The target is bacterial thioredoxin: MSSTPKGGTEEFIVHVTDASFDGVVTSDRPVLIDFWAPWCGPCRVIAPVLDELARELGDQVTIGKVNVDEHPGLAGRFGVQAIPQLIFFKDGTEKDRIVGAAPKREIVKRLDALRD

The starting antibody Fv, numbered sequentially along each chain: VH: QVQLVESGGGVVRPGRSLRLSCAASGFTFKYHEMNWVRQAPGKGLEWVAYIEPRGMLTYYRDSVKGRFTISRDDSKNTLYLQMNSLRTEDTAVYYCAREEFDLDEDDSVYSVMDVWGLGTTVTVSS VL: DIVMTQSPLSLSVTPGEPASISCRSSQSLLDEDDDNRLDWYLQKPGHSPQLLIYLASNRFSGVPDRFSGSGSGTEYTLKISRVEAEDVGVYYCMQNLQKPYTFGQGTKLEIK

In silico complex, binder last:
Amino acid sequence: MSSTPKGGTEEFIVHVTDASFDGVVTSDRPVLIDFWAPWCGPCRVIAPVLDELARELGDQVTIGKVNVDEHPGLAGRFGVQAIPQLIFFKDGTEKDRIVGAAPKREIVKRLDALRD
Amino acid sequence: QVQLVESGGGVVRPGRSLRLSCAASGFTFKYHEMNWVRQAPGKGLEWVAYIEPRGMLTYYRDSVKGRFTISRDDSKNTLYLQMNSLRTEDTAVYYCAREEFDLDEDDSVYSVMDVWGLGTTVTVSS
Amino acid sequence: DIVMTQSPLSLSVTPGEPASISCRSSQSLLDEDDDNRLDWYLQKPGHSPQLLIYLASNRFSGVPDRFSGSGSGTEYTLKISRVEAEDVGVYYCMQNLQKPYTFGQGTKLEIK
Repeated sequence: MSSTPKGGTEEFIVHVTDASFDGVVTSDRPVLIDFWAPWCGPCRVIAPVLDELARELGDQVTIGKVNVDEHPGLAGRFGVQAIPQLIFFKDGTEKDRIVGAAPKREIVKRLDALRD
Repeated sequence: QVQLVESGGGVVRPGRSLRLSCAASGFTFKYHEMNWVRQAPGKGLEWVAYIEPRGMLTYYRDSVKGRFTISRDDSKNTLYLQMNSLRTEDTAVYYCAREEFDLDEDDSVYSVMDVWGLGTTVTVSS
Repeated sequence: DIVMTQSPLSLSVTPGEPASISCRSSQSLLDEDDDNRLDWYLQKPGHSPQLLIYLASNRFSGVPDRFSGSGSGTEYTLKISRVEAEDVGVYYCMQNLQKPYTFGQGTKLEIK
């Protein structure tokens, strides 16, 4: 099950909850999940990069965000002890992850590897 | 607009304690890593301590570890330095400094100490 | 700890002439993204430090273009193409690759 973007803005990011998570990551196209929090400086800095990627790649990928303050159970499930963490899924399973912030080109490289 | 103002400095004898405060305004304090940096009279800059948002991690220079405690009260937009067991070599002007993250031209994340306070003077003498 | 060594420690310059300050680190300051984690600060007389250069070569907002930084790995240079009276103060390099953050000893710039 996937969440739709909130209305009123050009929002392509899926805001993921405990209830929607499994539905979002169960996809035959690449899914990137950003584990973040508002107090995390690097998280805030990469947020526009993720917005841009979601817009540019459209329906070729899904980019979702999990707020770890609101969903600590999901953070615990994936052993997320430091943020940001960018976890890449395909067909409901974790395929890769980046611990910490990363440049756009590294994120794209990981997403491209999952499209084939 | 963005401003850091230190207070709590003074003259004390060795072995005593002081608590420094750094009042922050003009930005969302709770989202920033913060530093204390000191400068002994006629000497260079010396980094003292660092604290993450929410107080999750702290780091200290070796010479103050175990004696100084950095802390924050995000509801009051205030950074603290509790200085115990003060020594004459702790005599300095103490600055607080905000750490800020941004992207470089290659979209790599970096951080800097972009805003500094005016400093507060601590004198430890017998 | 990473030791930062500046030279010269004192510099006296005729207005309008160039100045150059060197900074060496005891180990490479390149991070995982190949960024040189070296910043330059200026402390004018009676003032707190202010950021001039970050990541070795990038001018911070509001810093005049007569300031430039260069270098990589363990050797870095700050240059002022034409020194002005307002440039008087003490210049510090600092590494923020790892804690503890460490400063060079400072280079005092004076006008002669």

All structures and outcomes here are computed predictions, untested by experiment.

## Heavy K30S

Heavy K30S, in CDR-H1, is expected to help and becomes the baseline. The starting antibody cannot be placed reliably on the target, whereas this mutant can, with heavy Ser30 just grazing target Trp39. So slight a contact suggests that the benefit comes from removing the long, charged lysine.

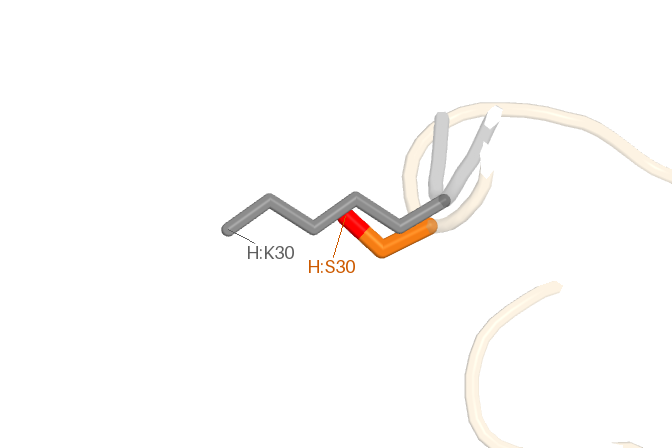
Heavy K30S, with the old side chain gray and the new one orange; target residues, blue in close-ups, are too distant to appear here. The close-ups each come from a single predicted structure, whose polar contacts are dashed; the description keeps to bonds found in a majority of the models.

## Heavy F101N

In CDR-H3, heavy F101N is expected to hurt badly. The baseline's phenylalanine lies against target Gly41 and Pro42, and the mutant has no dependable binding mode. Glycine and proline offer a surface well suited to a flat ring, which a small, polar amide probably cannot cover.

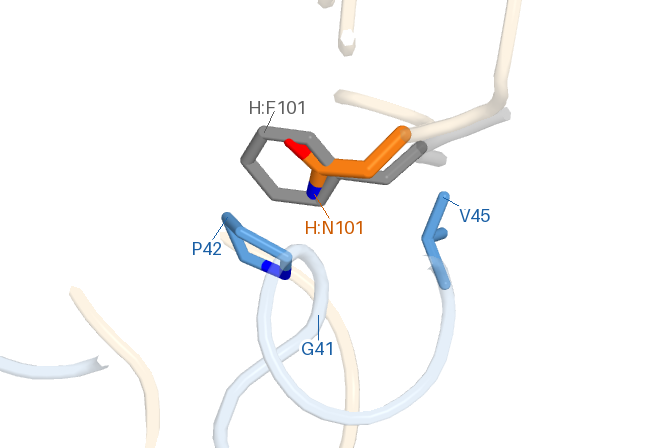
Heavy F101N beside target Gly41, Pro42 and Val45.

## Heavy P53L/L103F

Together, heavy P53L/L103F are expected to hurt greatly. In the baseline, heavy Pro53 of CDR-H2 meets target Trp39, and heavy Leu103 of CDR-H3 meets target Val45. Both replacements add bulk, and the mutant's placement is uncertain. Either edit could be responsible.

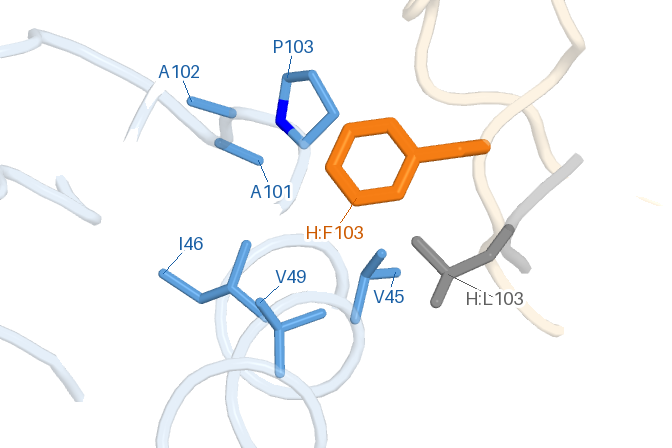
Heavy L103F among target Val45, Ile46, Val49 and Ala101 to Pro103.

## Heavy M56V/L103Y

The pair heavy M56V/L103Y is expected to hurt severely. It shortens the CDR-H2 methionine that touches target Trp39 and puts a large phenol where leucine meets target Val45. No reliable complex emerges. Tyrosine may fit this aliphatic patch poorly, but its effect cannot be separated from that of M56V.

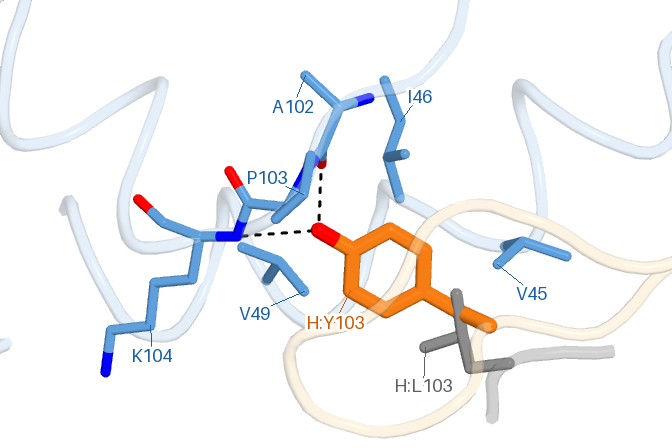
Heavy L103Y with target Val45, Ile46, Val49 and Ala102 to Lys104.

## Heavy S30F

Heavy S30F is expected to hurt a great deal, so serine stays. Serine only skims target Trp39, and a ring in its place leaves the binding mode unresolved. Since lysine also fares worse than serine, this position seems to prefer a small side chain.

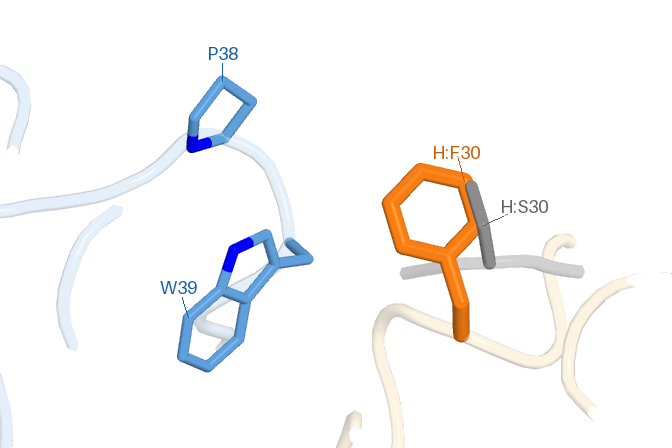
Heavy S30F near target Pro38 and Trp39.

## Heavy D102G

The CDR-H3 edit heavy D102G is expected to help, and it joins K30S in the baseline. Aspartate and glycine both make only glancing contact with target Val45, so the contacts do not explain the gain. Glycine may relax the loop or spare it a charge beside a hydrophobic surface.

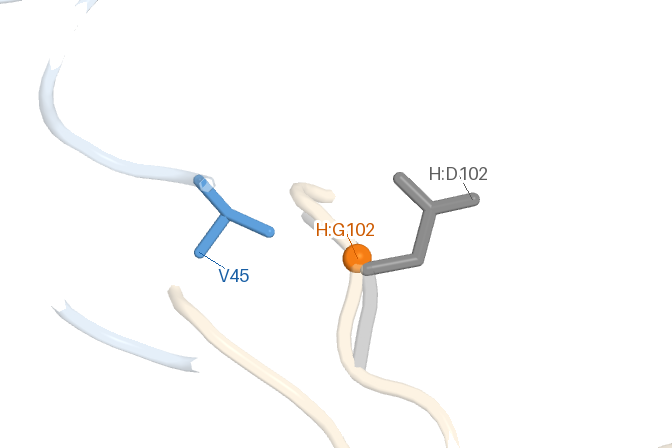
Heavy D102G next to target Val45.

## Heavy Y31I

In CDR-H1, heavy Y31I is expected to hurt considerably. The tyrosine spans target Pro38, Trp39 and Arg44, while the isoleucine mutant finds no convincing position. An aromatic ring can pair well with proline, tryptophan and arginine alike, and a shorter, branched chain probably lacks both the reach and the flat face.

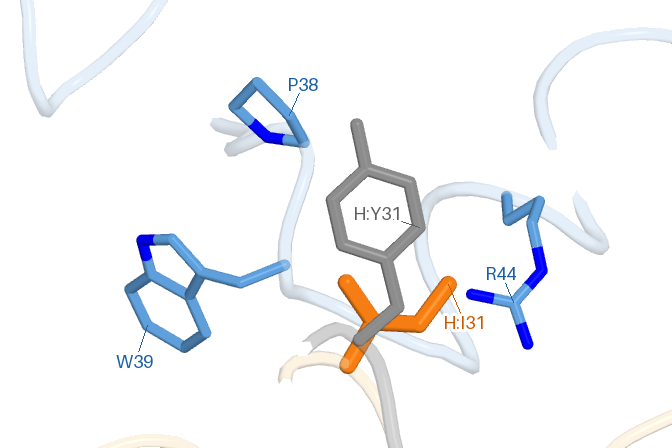
Heavy Y31I with target Pro38, Trp39 and Arg44.

## Heavy R54W

Heavy R54W, in CDR-H2, is expected to hurt sharply. The arginine does two jobs, lying along target Trp39 and forming a salt bridge with target Asp69. Tryptophan keeps only the first. The lost charge pair is a likely cause, perhaps compounded by the rigid bulk of the indole.

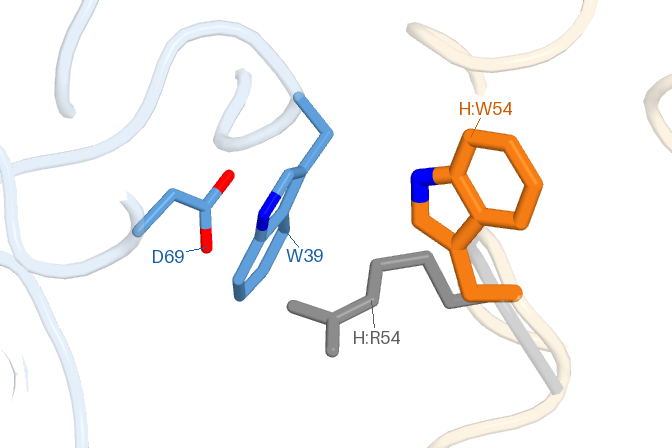
Heavy R54W beside target Trp39 and Asp69.

## Heavy L103H

The single edit heavy L103H is expected to hurt badly. Leucine's contact with target Val45 gives way to an uncertain placement of the whole antibody. Histidine is flat and polar, and probably a poor match for a hydrocarbon surface that cannot satisfy its ring nitrogens.

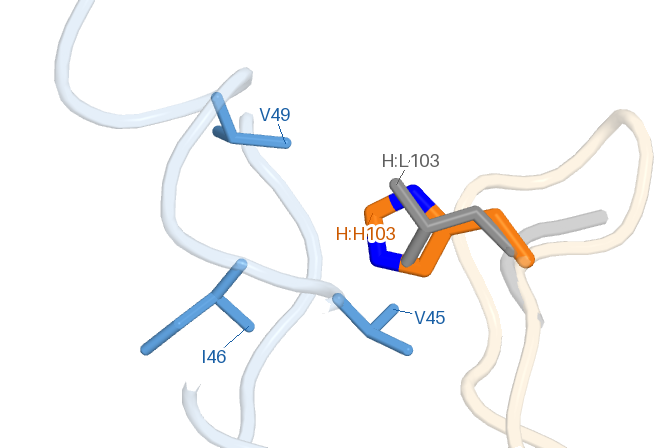
Heavy L103H with target Val45, Ile46 and Val49.

## Heavy P53I

Heavy P53I is expected to hurt. Isoleucine rests against target Trp39 as proline does, but heavy Val109 in CDR-H3 loses its contact with target Pro42. A change in another loop suggests that the compact, rigid proline helps set how the antibody sits on the target.

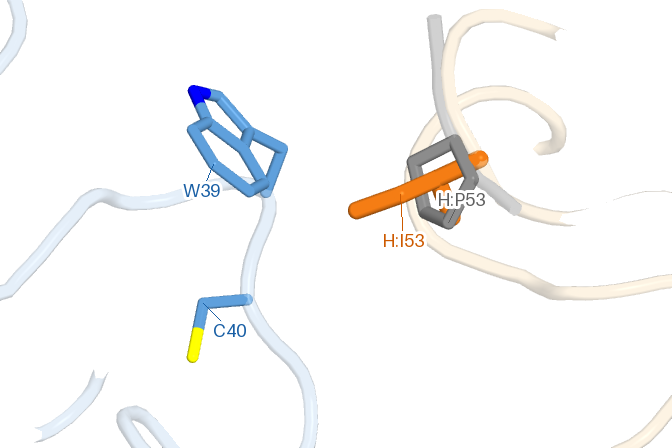
Heavy P53I near target Trp39 and Cys40.

## Heavy D107V

Removing a CDR-H3 charge with heavy D107V is expected to hurt greatly. The aspartate lies against target Pro103, and the valine mutant has no trustworthy orientation. That contact alone does not explain the loss, since valine should tolerate a proline neighbor. Aspartate may support the loop's shape or complement nearby target Lys104 and Arg105.

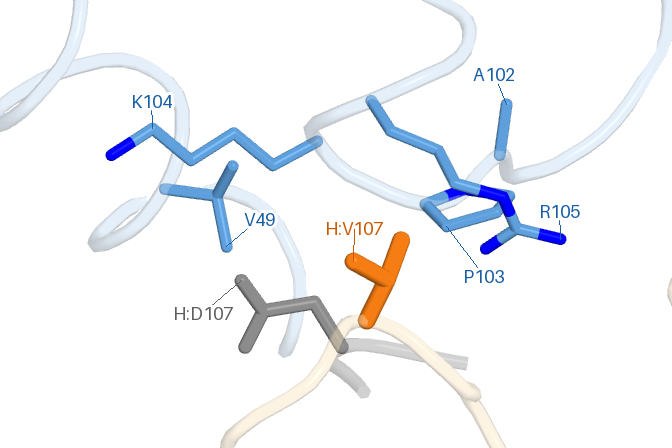
Heavy D107V, overlaid on the baseline's pose, with target Val49 and Ala102 to Arg105.

## Heavy V109W

Heavy V109W is expected to hurt severely. In the baseline, this CDR-H3 valine nestles among target Pro42, Val45 and Ala101. With tryptophan the complex is poorly defined, most likely because a space that suits valine cannot hold an indole.

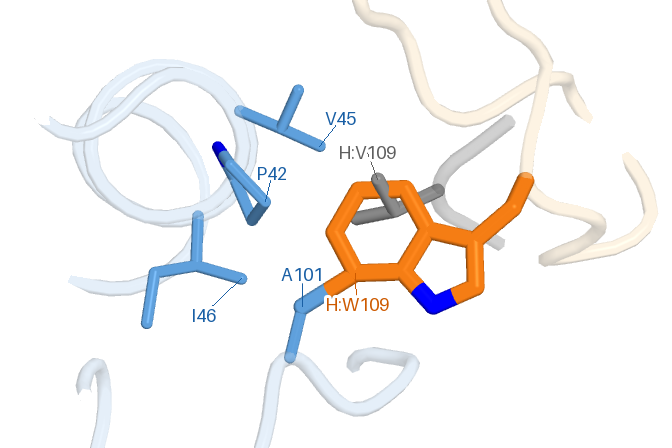
Heavy V109W among target Pro42, Val45, Ile46 and Ala101.

## Heavy R54N

The edit heavy R54N is expected to hurt. Short, neutral asparagine loses the salt bridge to target Asp69 and scarcely reaches target Trp39. Both replacements of this arginine give up the charge pair, which supports its importance. Tryptophan fares worse despite keeping more contact, so shape probably matters too.

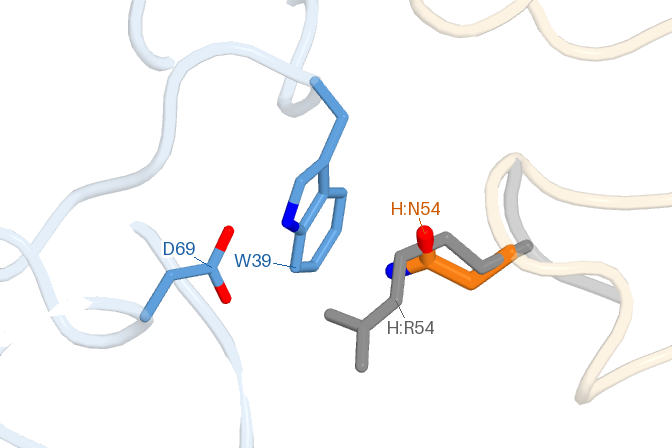
Heavy R54N beside target Trp39 and Asp69.

## Heavy Y31E/L103F

In combination, heavy Y31E/L103F are expected to hurt a great deal. A carboxylate replaces the ring that covers target Pro38, Trp39 and Arg44, while a ring replaces the leucine at target Val45. The mutant cannot be positioned with confidence. Both sites are sensitive to other single edits, so either or both may contribute.

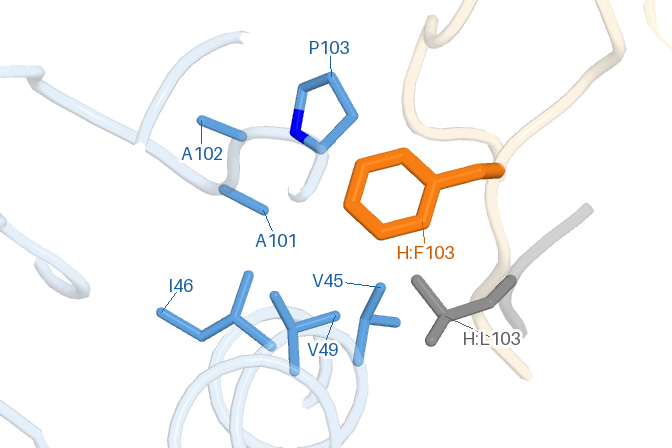
Heavy L103F with target Val45, Ile46, Val49 and Ala101 to Pro103.

## Heavy M56I/light D33F

Heavy M56I/light D33F is expected to help, and both edits enter the baseline. Light Asp33, in CDR-L1, has no consistent target partner. Phenylalanine there reaches target Ile98, Ala102, Pro103 and Glu106, and makes a backbone hydrogen bond with target Arg105. That arginine also gains a hydrogen bond from heavy Ser108 and a salt bridge with light Asp35.

Meanwhile, heavy Ile56 gives up methionine's contact with target Trp39, and heavy Val109 loses target Pro42. The new light-chain foothold plausibly outweighs these losses, although neither edit is tested alone.

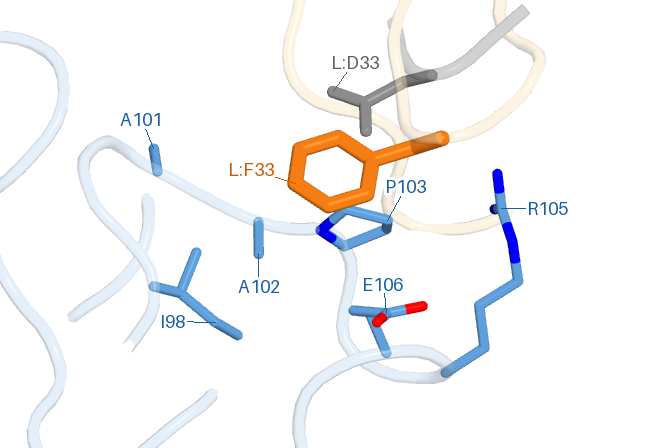
Light D33F with target Ile98, Ala101 to Pro103, Arg105 and Glu106.

## Light F33M

Light F33M is expected to hurt, so phenylalanine stays. Methionine still touches target Ala102, Pro103 and Glu106, but misses Ile98, and the hydrogen bonds and salt bridge to target Arg105 disappear. Heavy Tyr31 also loses target Pro38, although heavy Asp107 gains target Pro103. The rigid ring appears to organize this region better than a flexible hydrophobic chain does.

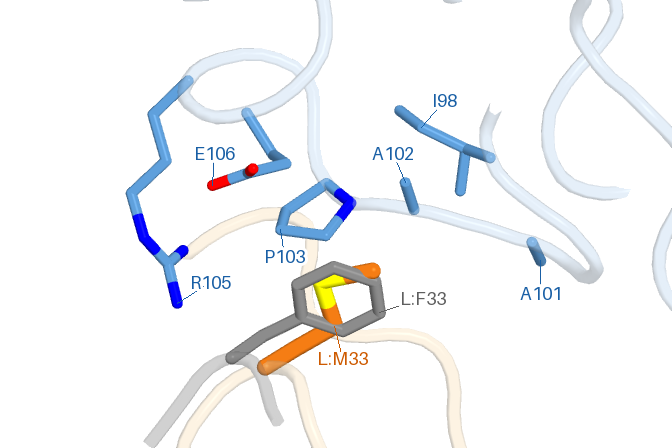
Light F33M with target Ile98, Ala101 to Pro103, Arg105 and Glu106.

## What thioredoxin wants from a binder

The best design carries heavy K30S/M56I/D102G and light D33F: VH: QVQLVESGGGVVRPGRSLRLSCAASGFTFSYHEMNWVRQAPGKGLEWVAYIEPRGILTYYRDSVKGRFTISRDDSKNTLYLQMNSLRTEDTAVYYCAREEFGLDEDDSVYSVMDVWGLGTTVTVSS VL: DIVMTQSPLSLSVTPGEPASISCRSSQSLLDEFDDNRLDWYLQKPGHSPQLLIYLASNRFSGVPDRFSGSGSGTEYTLKISRVEAEDVGVYYCMQNLQKPYTFGQGTKLEIK

Together these edits are expected to help greatly relative to the start, and the interface is predicted with moderate confidence.

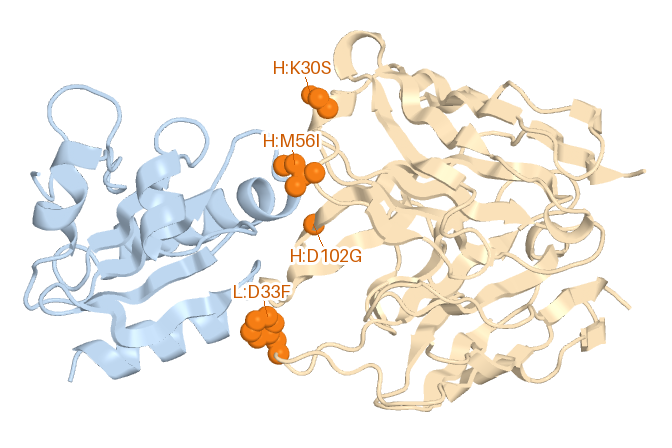
The final complex, with the target pale blue, the binder pale orange and the side chains that differ from the start as orange spheres.

Around target Trp39, the predictions favor aromatic heavy Tyr31, compact heavy Pro53 and positively charged heavy Arg54, which also pairs with target Asp69. Along the target helix from Gly41 to Val45, they favor closely sized hydrophobic side chains: a ring at heavy 101, leucine at heavy 103 and valine at heavy 109. Near target Ile98 and Pro103 they favor light Phe33, with light Asp35 and heavy Ser108 as polar partners for target Arg105. Heavy Asp107, which ends up against target Lys104, is preferred to valine, although it lies near the like-charged target Glu52.

Small, uncharged residues suit heavy 30 and 102. The predictions argue against bulk at heavy 30, 53 or 109, polar replacements at heavy 101 or 103, loss of the charge at heavy 54 or 107, and loss of the ring at heavy 31 or light 33.